# Tuning a nanobody against a DUF5348 protein, one side chain at a time

The target was a DUF5348 domain-containing protein from Sphingobacteriaceae, possibly just one domain of it.

Target sequence: MGLPLRITFDDKDYVYQIVNSKLVGPNTTELELLLNGEKVEIVKDARMVWTLKDGGIVLDPNLVQALGRSVSLRLRM

Starting nanobody: QLQLVESGGGLVQAGGSMRLSCAASRNIETRDVGWHRQAPGKQRELVAKIEGGGIDYADSVKGRFTISRDNTKNTVYLQMNSLKVEDTAVYYCAARNSKINLAYWGQGTQVTVSS

Structure prediction before any mutation:
Amino acid sequence: MGLPLRITFDDKDYVYQIVNSKLVGPNTTELELLLNGEKVEIVKDARMVWTLKDGGIVLDPNLVQALGRSVSLRLRM
Amino acid sequence: QLQLVESGGGLVQAGGSMRLSCAASRNIETRDVGWHRQAPGKQRELVAKIEGGGIDYADSVKGRFTISRDNTKNTVYLQMNSLKVEDTAVYYCAARNSKINLAYWGQGTQVTVSS
């Protein structure tokens, strides 16, 4: 479990943690996160766009992008 | 991680009654909960919701449908009375974390009302 990280999206602060941070690197296309304590899985497609893995969960797609970009920035990719 | 499973659907004659159940895998007392439905060829629509202290219904079901929840069983119910053919749809349960606007959906249960 990675350290809590923060992003601001649409004037709100969100806290996330990378669940399996030791396995995450520059080529990672799938992330398991805790977002304010809620487990979400996001995947990066061939067009470098992040989407939710599970179709039974709905979250603002622009927030999903912000999460993926925040992780990418911290990994220096 | 929160999973929702609907049950109680099936075939019923017009004028009949049916009760749907939505079992949650975790406590949902603090979540907004609701039922939606999707008829063939139509968009999914809200049927009933419990949001904070309020209950709301679609105009098409007011007076016929009742949403409730039992927090001790982590279960949401939809009591449907005076059913009409136009109530035929797949009914979906939803639970929402309103702080981050994250919603969980069940896989749905089919309700078919025959004349």

Residues are numbered sequentially along each chain, not by an antibody scheme. All structures and outcomes here came from computation, and none was measured.

The target's site combined strand residues (Lys12, Tyr14, Leu35, Glu38, Lys39, Val40) with loop residues (Asn36, Asp54 and Gly56 through Leu59). The nanobody met it mainly with its CDR3 loop, joined by Arg31 from CDR1 and Trp105 from the framework. Each mutant made one replacement in the working design, meaning the best sequence so far, and was compared with it.

## 1. Tyr104Met

Replacing CDR3's Tyr104 with methionine was predicted to be very harmful. The tyrosine had hydrogen-bonded to the target's Glu38 and rested against its Ile57, whereas the mutant could not be placed reliably. A flexible chain may be a poor substitute for a flat ring here.

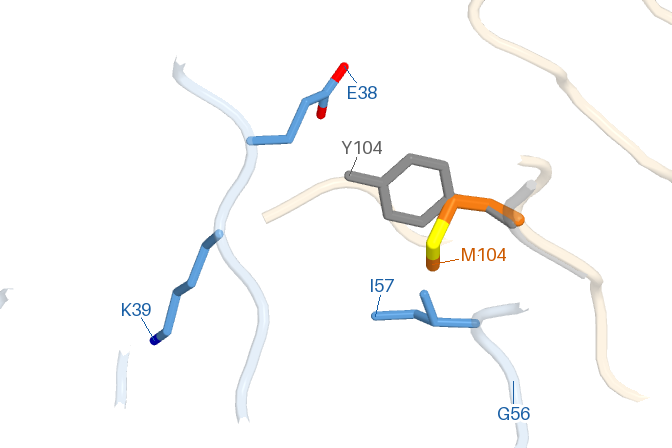
Tyr104Met overlaid on the earlier pose, with the old side chain gray, the new one orange, and target Glu38, Lys39, Gly56 and Ile57 blue. Only one of the repeated predictions is pictured each time, with dashes for its possible hydrogen bonds; the text goes by what most predictions agree on, which may be fewer bonds.

## 2. Lys99Asp

Lys99Asp, also in CDR3, ranked higher and became the working design. The backbone hydrogen bond to target Lys12 persisted, although the binder's Trp105 stopped leaning on target Val58. No new contact explained the gain, but a short, negative side chain plausibly suited the neighborhood of Lys12 better than another positive one.

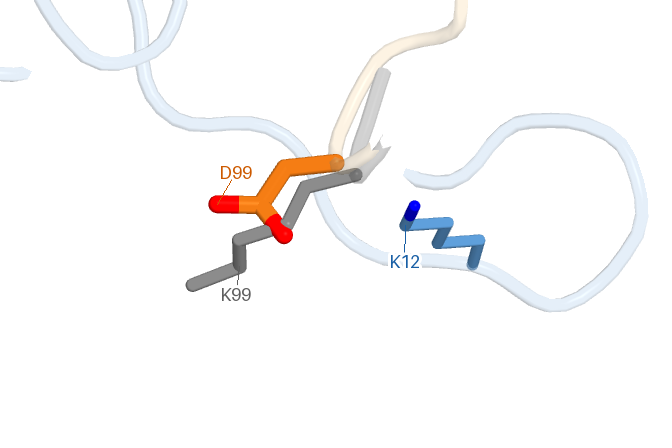
Lys99Asp beside target Lys12.

## 3. Asp99Tyr

With tyrosine in place of the new Asp99, the design ranked far lower. Tyr99 kept the backbone bond to target Lys12, lay against Lys12 and Asp13's neighbor in the model, Asn36, and hydrogen-bonded to the target backbone at Asp13. These additions did not explain the drop, which may have reflected lost charge or added bulk.

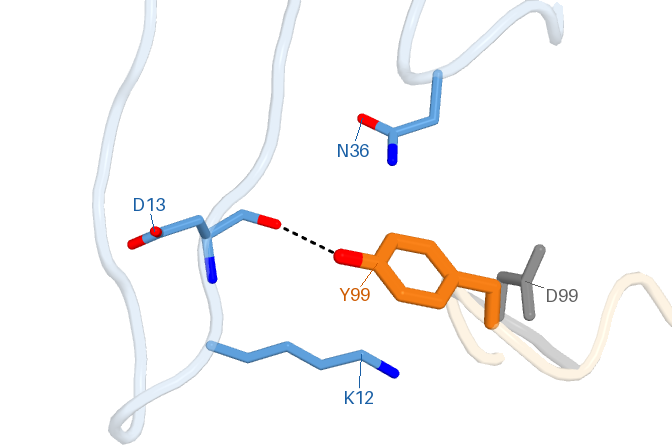
Asp99Tyr with target Lys12, Asp13 and Asn36.

## 4. Leu102His

The CDR3 replacement Leu102His was predicted to be strongly harmful. Leucine had nestled against the target's Ile57 and Leu59, and with histidine the binding geometry became uncertain. A polar ring probably matched those greasy side chains poorly.

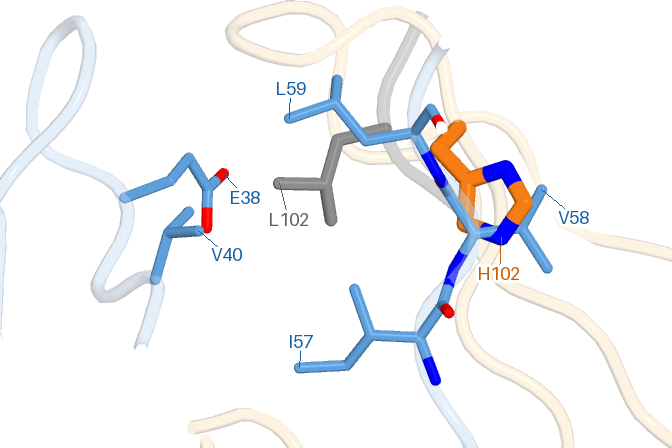
Leu102His laid onto the earlier pose, near target Glu38, Val40, Ile57, Val58 and Leu59.

## 5. Asn97Gln

Lengthening CDR3's Asn97 to glutamine sent the design far lower in rank. Asparagine had both touched target Glu38 and hydrogen-bonded to it. Glutamine stayed in contact without that bond, and the binder's Asp99 lost its backbone bond to target Lys12. One extra carbon may have pushed the amide out of position and disturbed the loop.

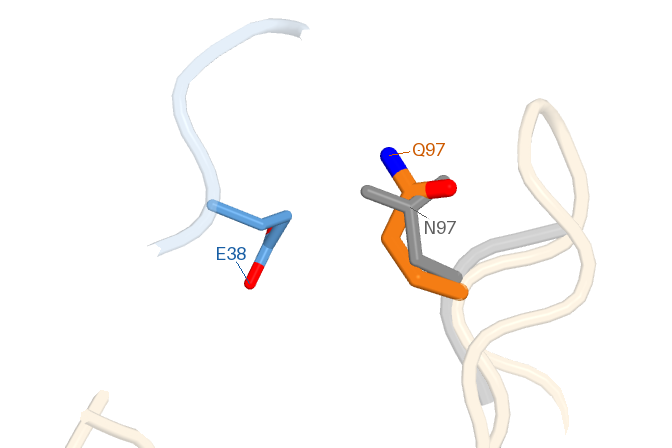
Asn97Gln next to target Glu38.

## 6. Ile100Tyr

The Ile100Tyr mutant ranked far below the working design. This CDR3 isoleucine had sat against the target's Tyr14, Leu35, Asn36 and Glu38, and tyrosine left no dependable model of the complex. Its long, hydroxyl-tipped ring may not have fitted a patch suited to a compact hydrocarbon.

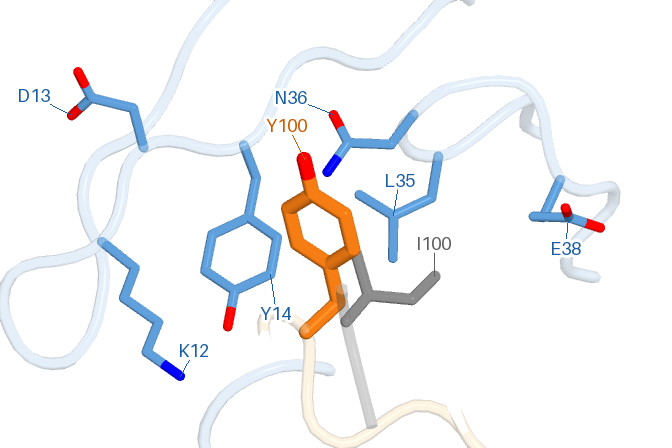
Ile100Tyr among target residues including Tyr14, Leu35, Asn36 and Glu38.

## 7. Tyr104His

Tyr104His was predicted to be helpful and was carried forward alongside Asp99. Histidine gave up the hydrogen bond to target Glu38 but stayed against Ile57. Elsewhere, the binder's Asp99 gained a salt bridge with target Lys12 and a hydrogen bond to target Asn36, while the binder's Leu102 took over from Asn97 in packing against Glu38.

The tyrosine's hydrogen bond therefore seemed dispensable. A smaller ring may have preserved the useful packing while letting the loop settle more favorably.

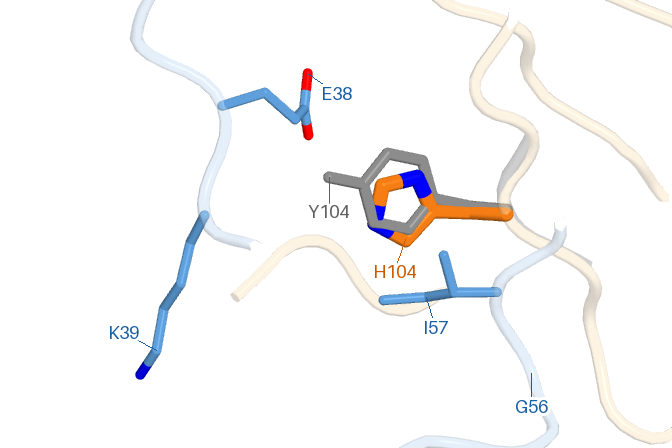
Tyr104His with target Glu38, Lys39, Gly56 and Ile57.

## 8. Asp99Pro

Exchanging Asp99 for proline was predicted to do serious harm. Aspartate had held target Lys12 through a backbone hydrogen bond and a salt bridge, and had also bonded to target Asn36. The mutant had no trustworthy placement. Proline lacks both the charge and a backbone NH, and it restricts loop shape, so several causes were possible.

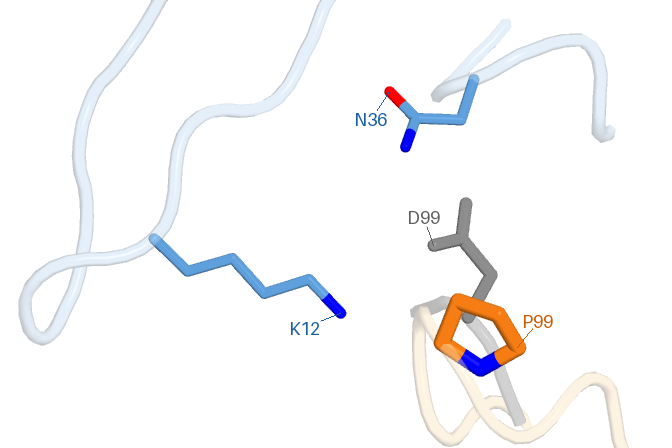
Asp99Pro superimposed on the earlier pose beside target Lys12 and Asn36.

## 9. Arg31Glu

Arg31Glu, a charge reversal in CDR1, ranked much lower. Arginine had formed a salt bridge with target Glu38, and with glutamate the prediction did not settle on a convincing complex. Repulsion between the two acids was a likely reason.

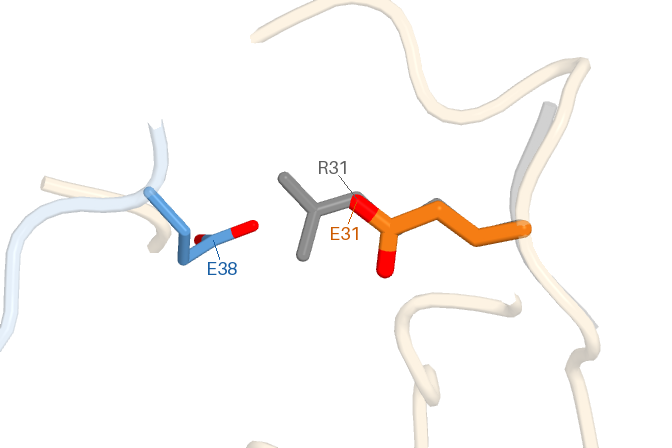
Arg31Glu overlaid on the earlier pose, with target Glu38.

## 10. His104Asp

A steep fall in rank followed the His104Asp replacement. Histidine had lain against target Ile57, but the mutant's position on the target was unclear. Aspartate offered no ring to cover that hydrophobic side chain, and its charge may have been unwelcome near target Glu38.

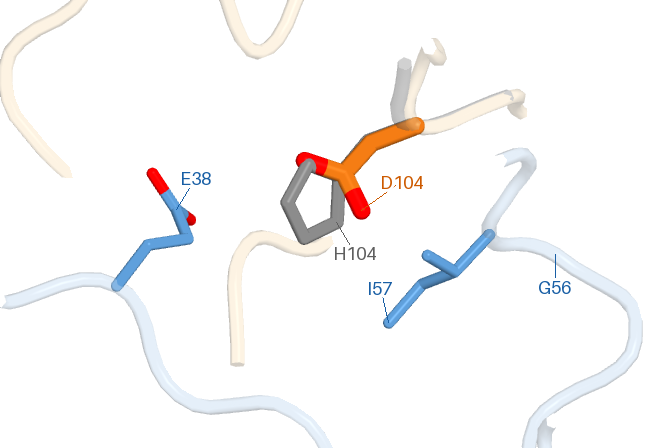
His104Asp laid onto the earlier pose near target Glu38, Gly56 and Ile57.

## 11. Asp99His

Histidine in place of Asp99 was predicted to be highly harmful. It only grazed target Lys12, losing aspartate's salt bridge and its hydrogen bonds to Lys12 and Asn36. The binder's Leu102 also came away from target Glu38. Together with lysine, tyrosine and proline, this suggested a preference for a small acid at position 99.

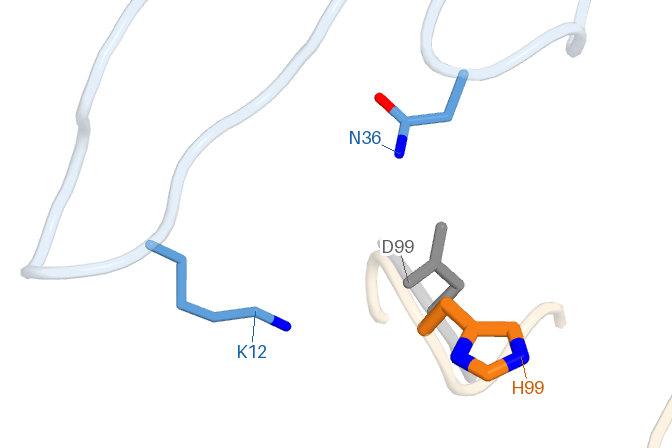
Asp99His with target Lys12 and Asn36.

## 12. Ile100Asp

Ile100Asp ranked far lower. Isoleucine's fit against target Tyr14, Leu35, Asn36 and Glu38 gave way to an unreliable arrangement. Burying a charge is costly, and doing so beside the acidic Glu38 probably compounded the loss of hydrophobic contact.

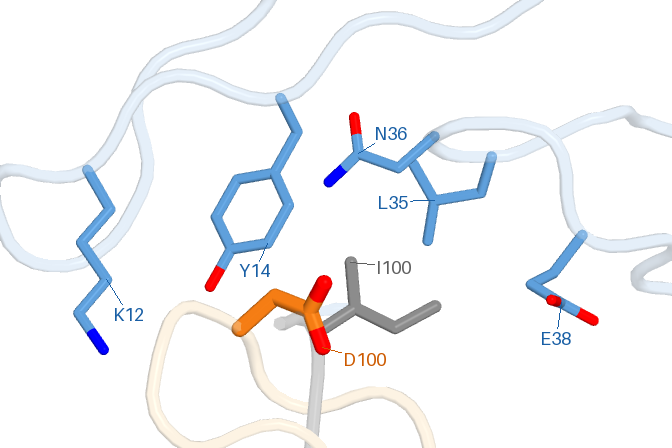
Ile100Asp amid target Lys12, Tyr14, Leu35, Asn36 and Glu38.

## 13. Ala103Val

Changing CDR3's Ala103 to valine ranked higher, and Val103 joined Asp99 and His104 in the working design. Like alanine, it made a backbone-to-backbone hydrogen bond with target Val58, while the binder's Leu102 lost its contact with target Glu38. The contacts did not account for the improvement. Valine favors extended backbone conformations, so it may have steadied this strand-like pairing.

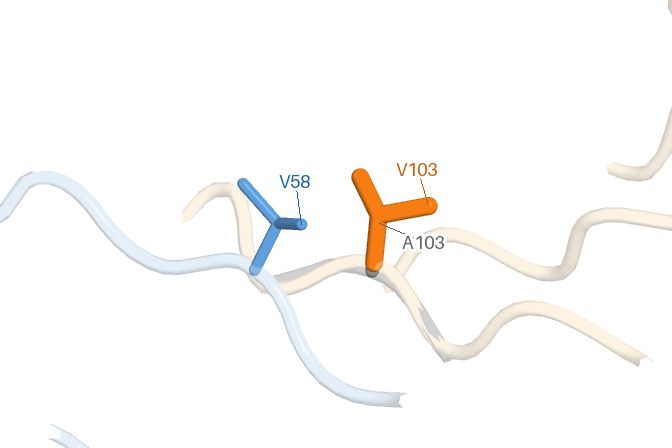
Ala103Val beside target Val58.

## 14. Arg31Gln

Arg31Gln was predicted to be harmful. The salt bridge to target Glu38 became a hydrogen bond, and a new bond from the binder's Gln1 to target Asp54 did not make up the difference. With both a neutral and an acidic replacement ranking below arginine, positive charge appeared to matter here.

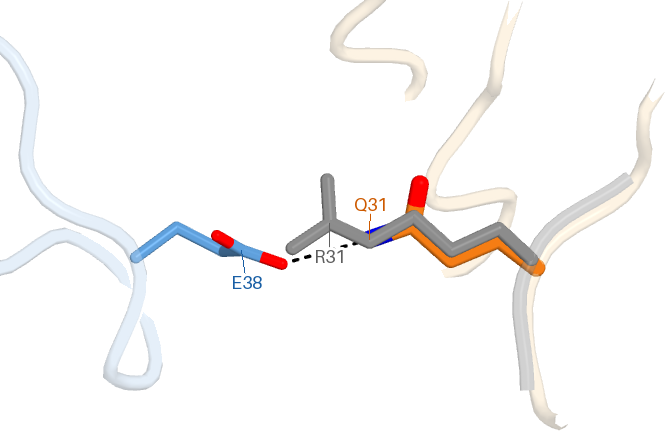
Arg31Gln next to target Glu38.

## 15. Ile100Gln

The mutant carrying Ile100Gln ranked much lower. Where isoleucine had covered the target patch around Tyr14 and Leu35, glutamine yielded no credible docking. Since glutamine is neutral, charge alone could not explain this position's sensitivity, and a branched, nonpolar shape seemed important.

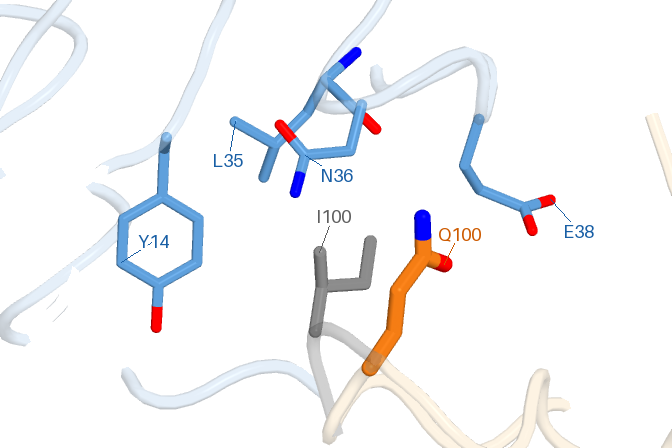
Ile100Gln superimposed on the earlier pose, with target Tyr14, Leu35, Asn36 and Glu38.

## 16. Asn97His

The prediction for Asn97His was a strongly harmful effect. Histidine touched target Glu38 but did not reproduce asparagine's hydrogen bond to it. Glutamine had behaved similarly, suggesting that the bond depended on asparagine's particular reach and geometry.

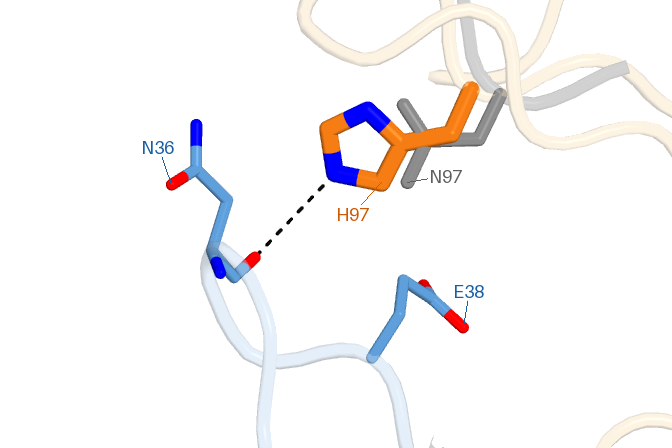
Asn97His near target Asn36 and Glu38.

## 17. Leu102Phe

With Leu102Phe, the design ranked far lower. Leucine had fitted against target Ile57 and Leu59, whereas the phenylalanine mutant could not be positioned with confidence. Both a polar and a nonpolar ring had now fared badly here, so shape probably mattered as well as hydrophobicity.

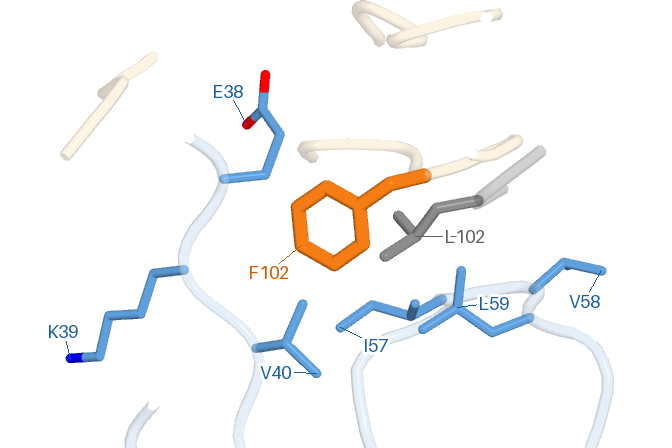
Leu102Phe among target residues including Val40, Ile57, Val58 and Leu59.

## The resulting design

The best design overall was mutant 13, which carried Lys99Asp, Ala103Val and Tyr104His. It ranked far higher than the starting nanobody, and its interface was predicted with confidence.

Final sequence: QLQLVESGGGLVQAGGSMRLSCAASRNIETRDVGWHRQAPGKQRELVAKIEGGGIDYADSVKGRFTISRDNTKNTVYLQMNSLKVEDTAVYYCAARNSDINLVHWGQGTQVTVSS

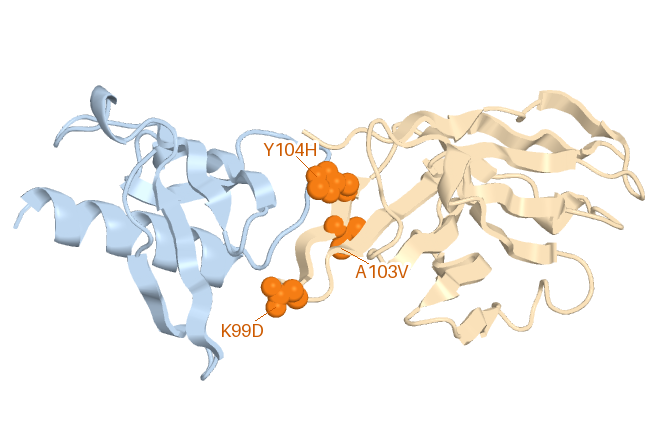
The whole final complex, with the target pale blue, the binder pale orange and the side chains that differ from the start as orange spheres.

## What this target wants from a binder

The predictions favored complementary charges: arginine at binder position 31 for target Glu38, and aspartate at 99 for target Lys12, with a hydrogen bond to nearby Asn36. At binder position 97, they favored asparagine's short amide, hydrogen-bonded to Glu38.

For packing, they preferred branched hydrocarbons, with the binder's Ile100 on the target patch around Tyr14 and Leu35, and its Leu102 against target Ile57 and Leu59. Binder position 104 did best with a ring against Ile57, histidine ahead of tyrosine. Backbone hydrogen bonds from binder positions 103 and 105 to target Val58 and Gly56 completed the modelled interface, with valine preferred to alanine at 103.

On the binder, the predictions argued against removing the positive charge at 31, enlarging 97, or placing an aromatic ring or proline at 99. They also disfavored polar or bulky residues at 100, rings at 102, and methionine or aspartate at 104.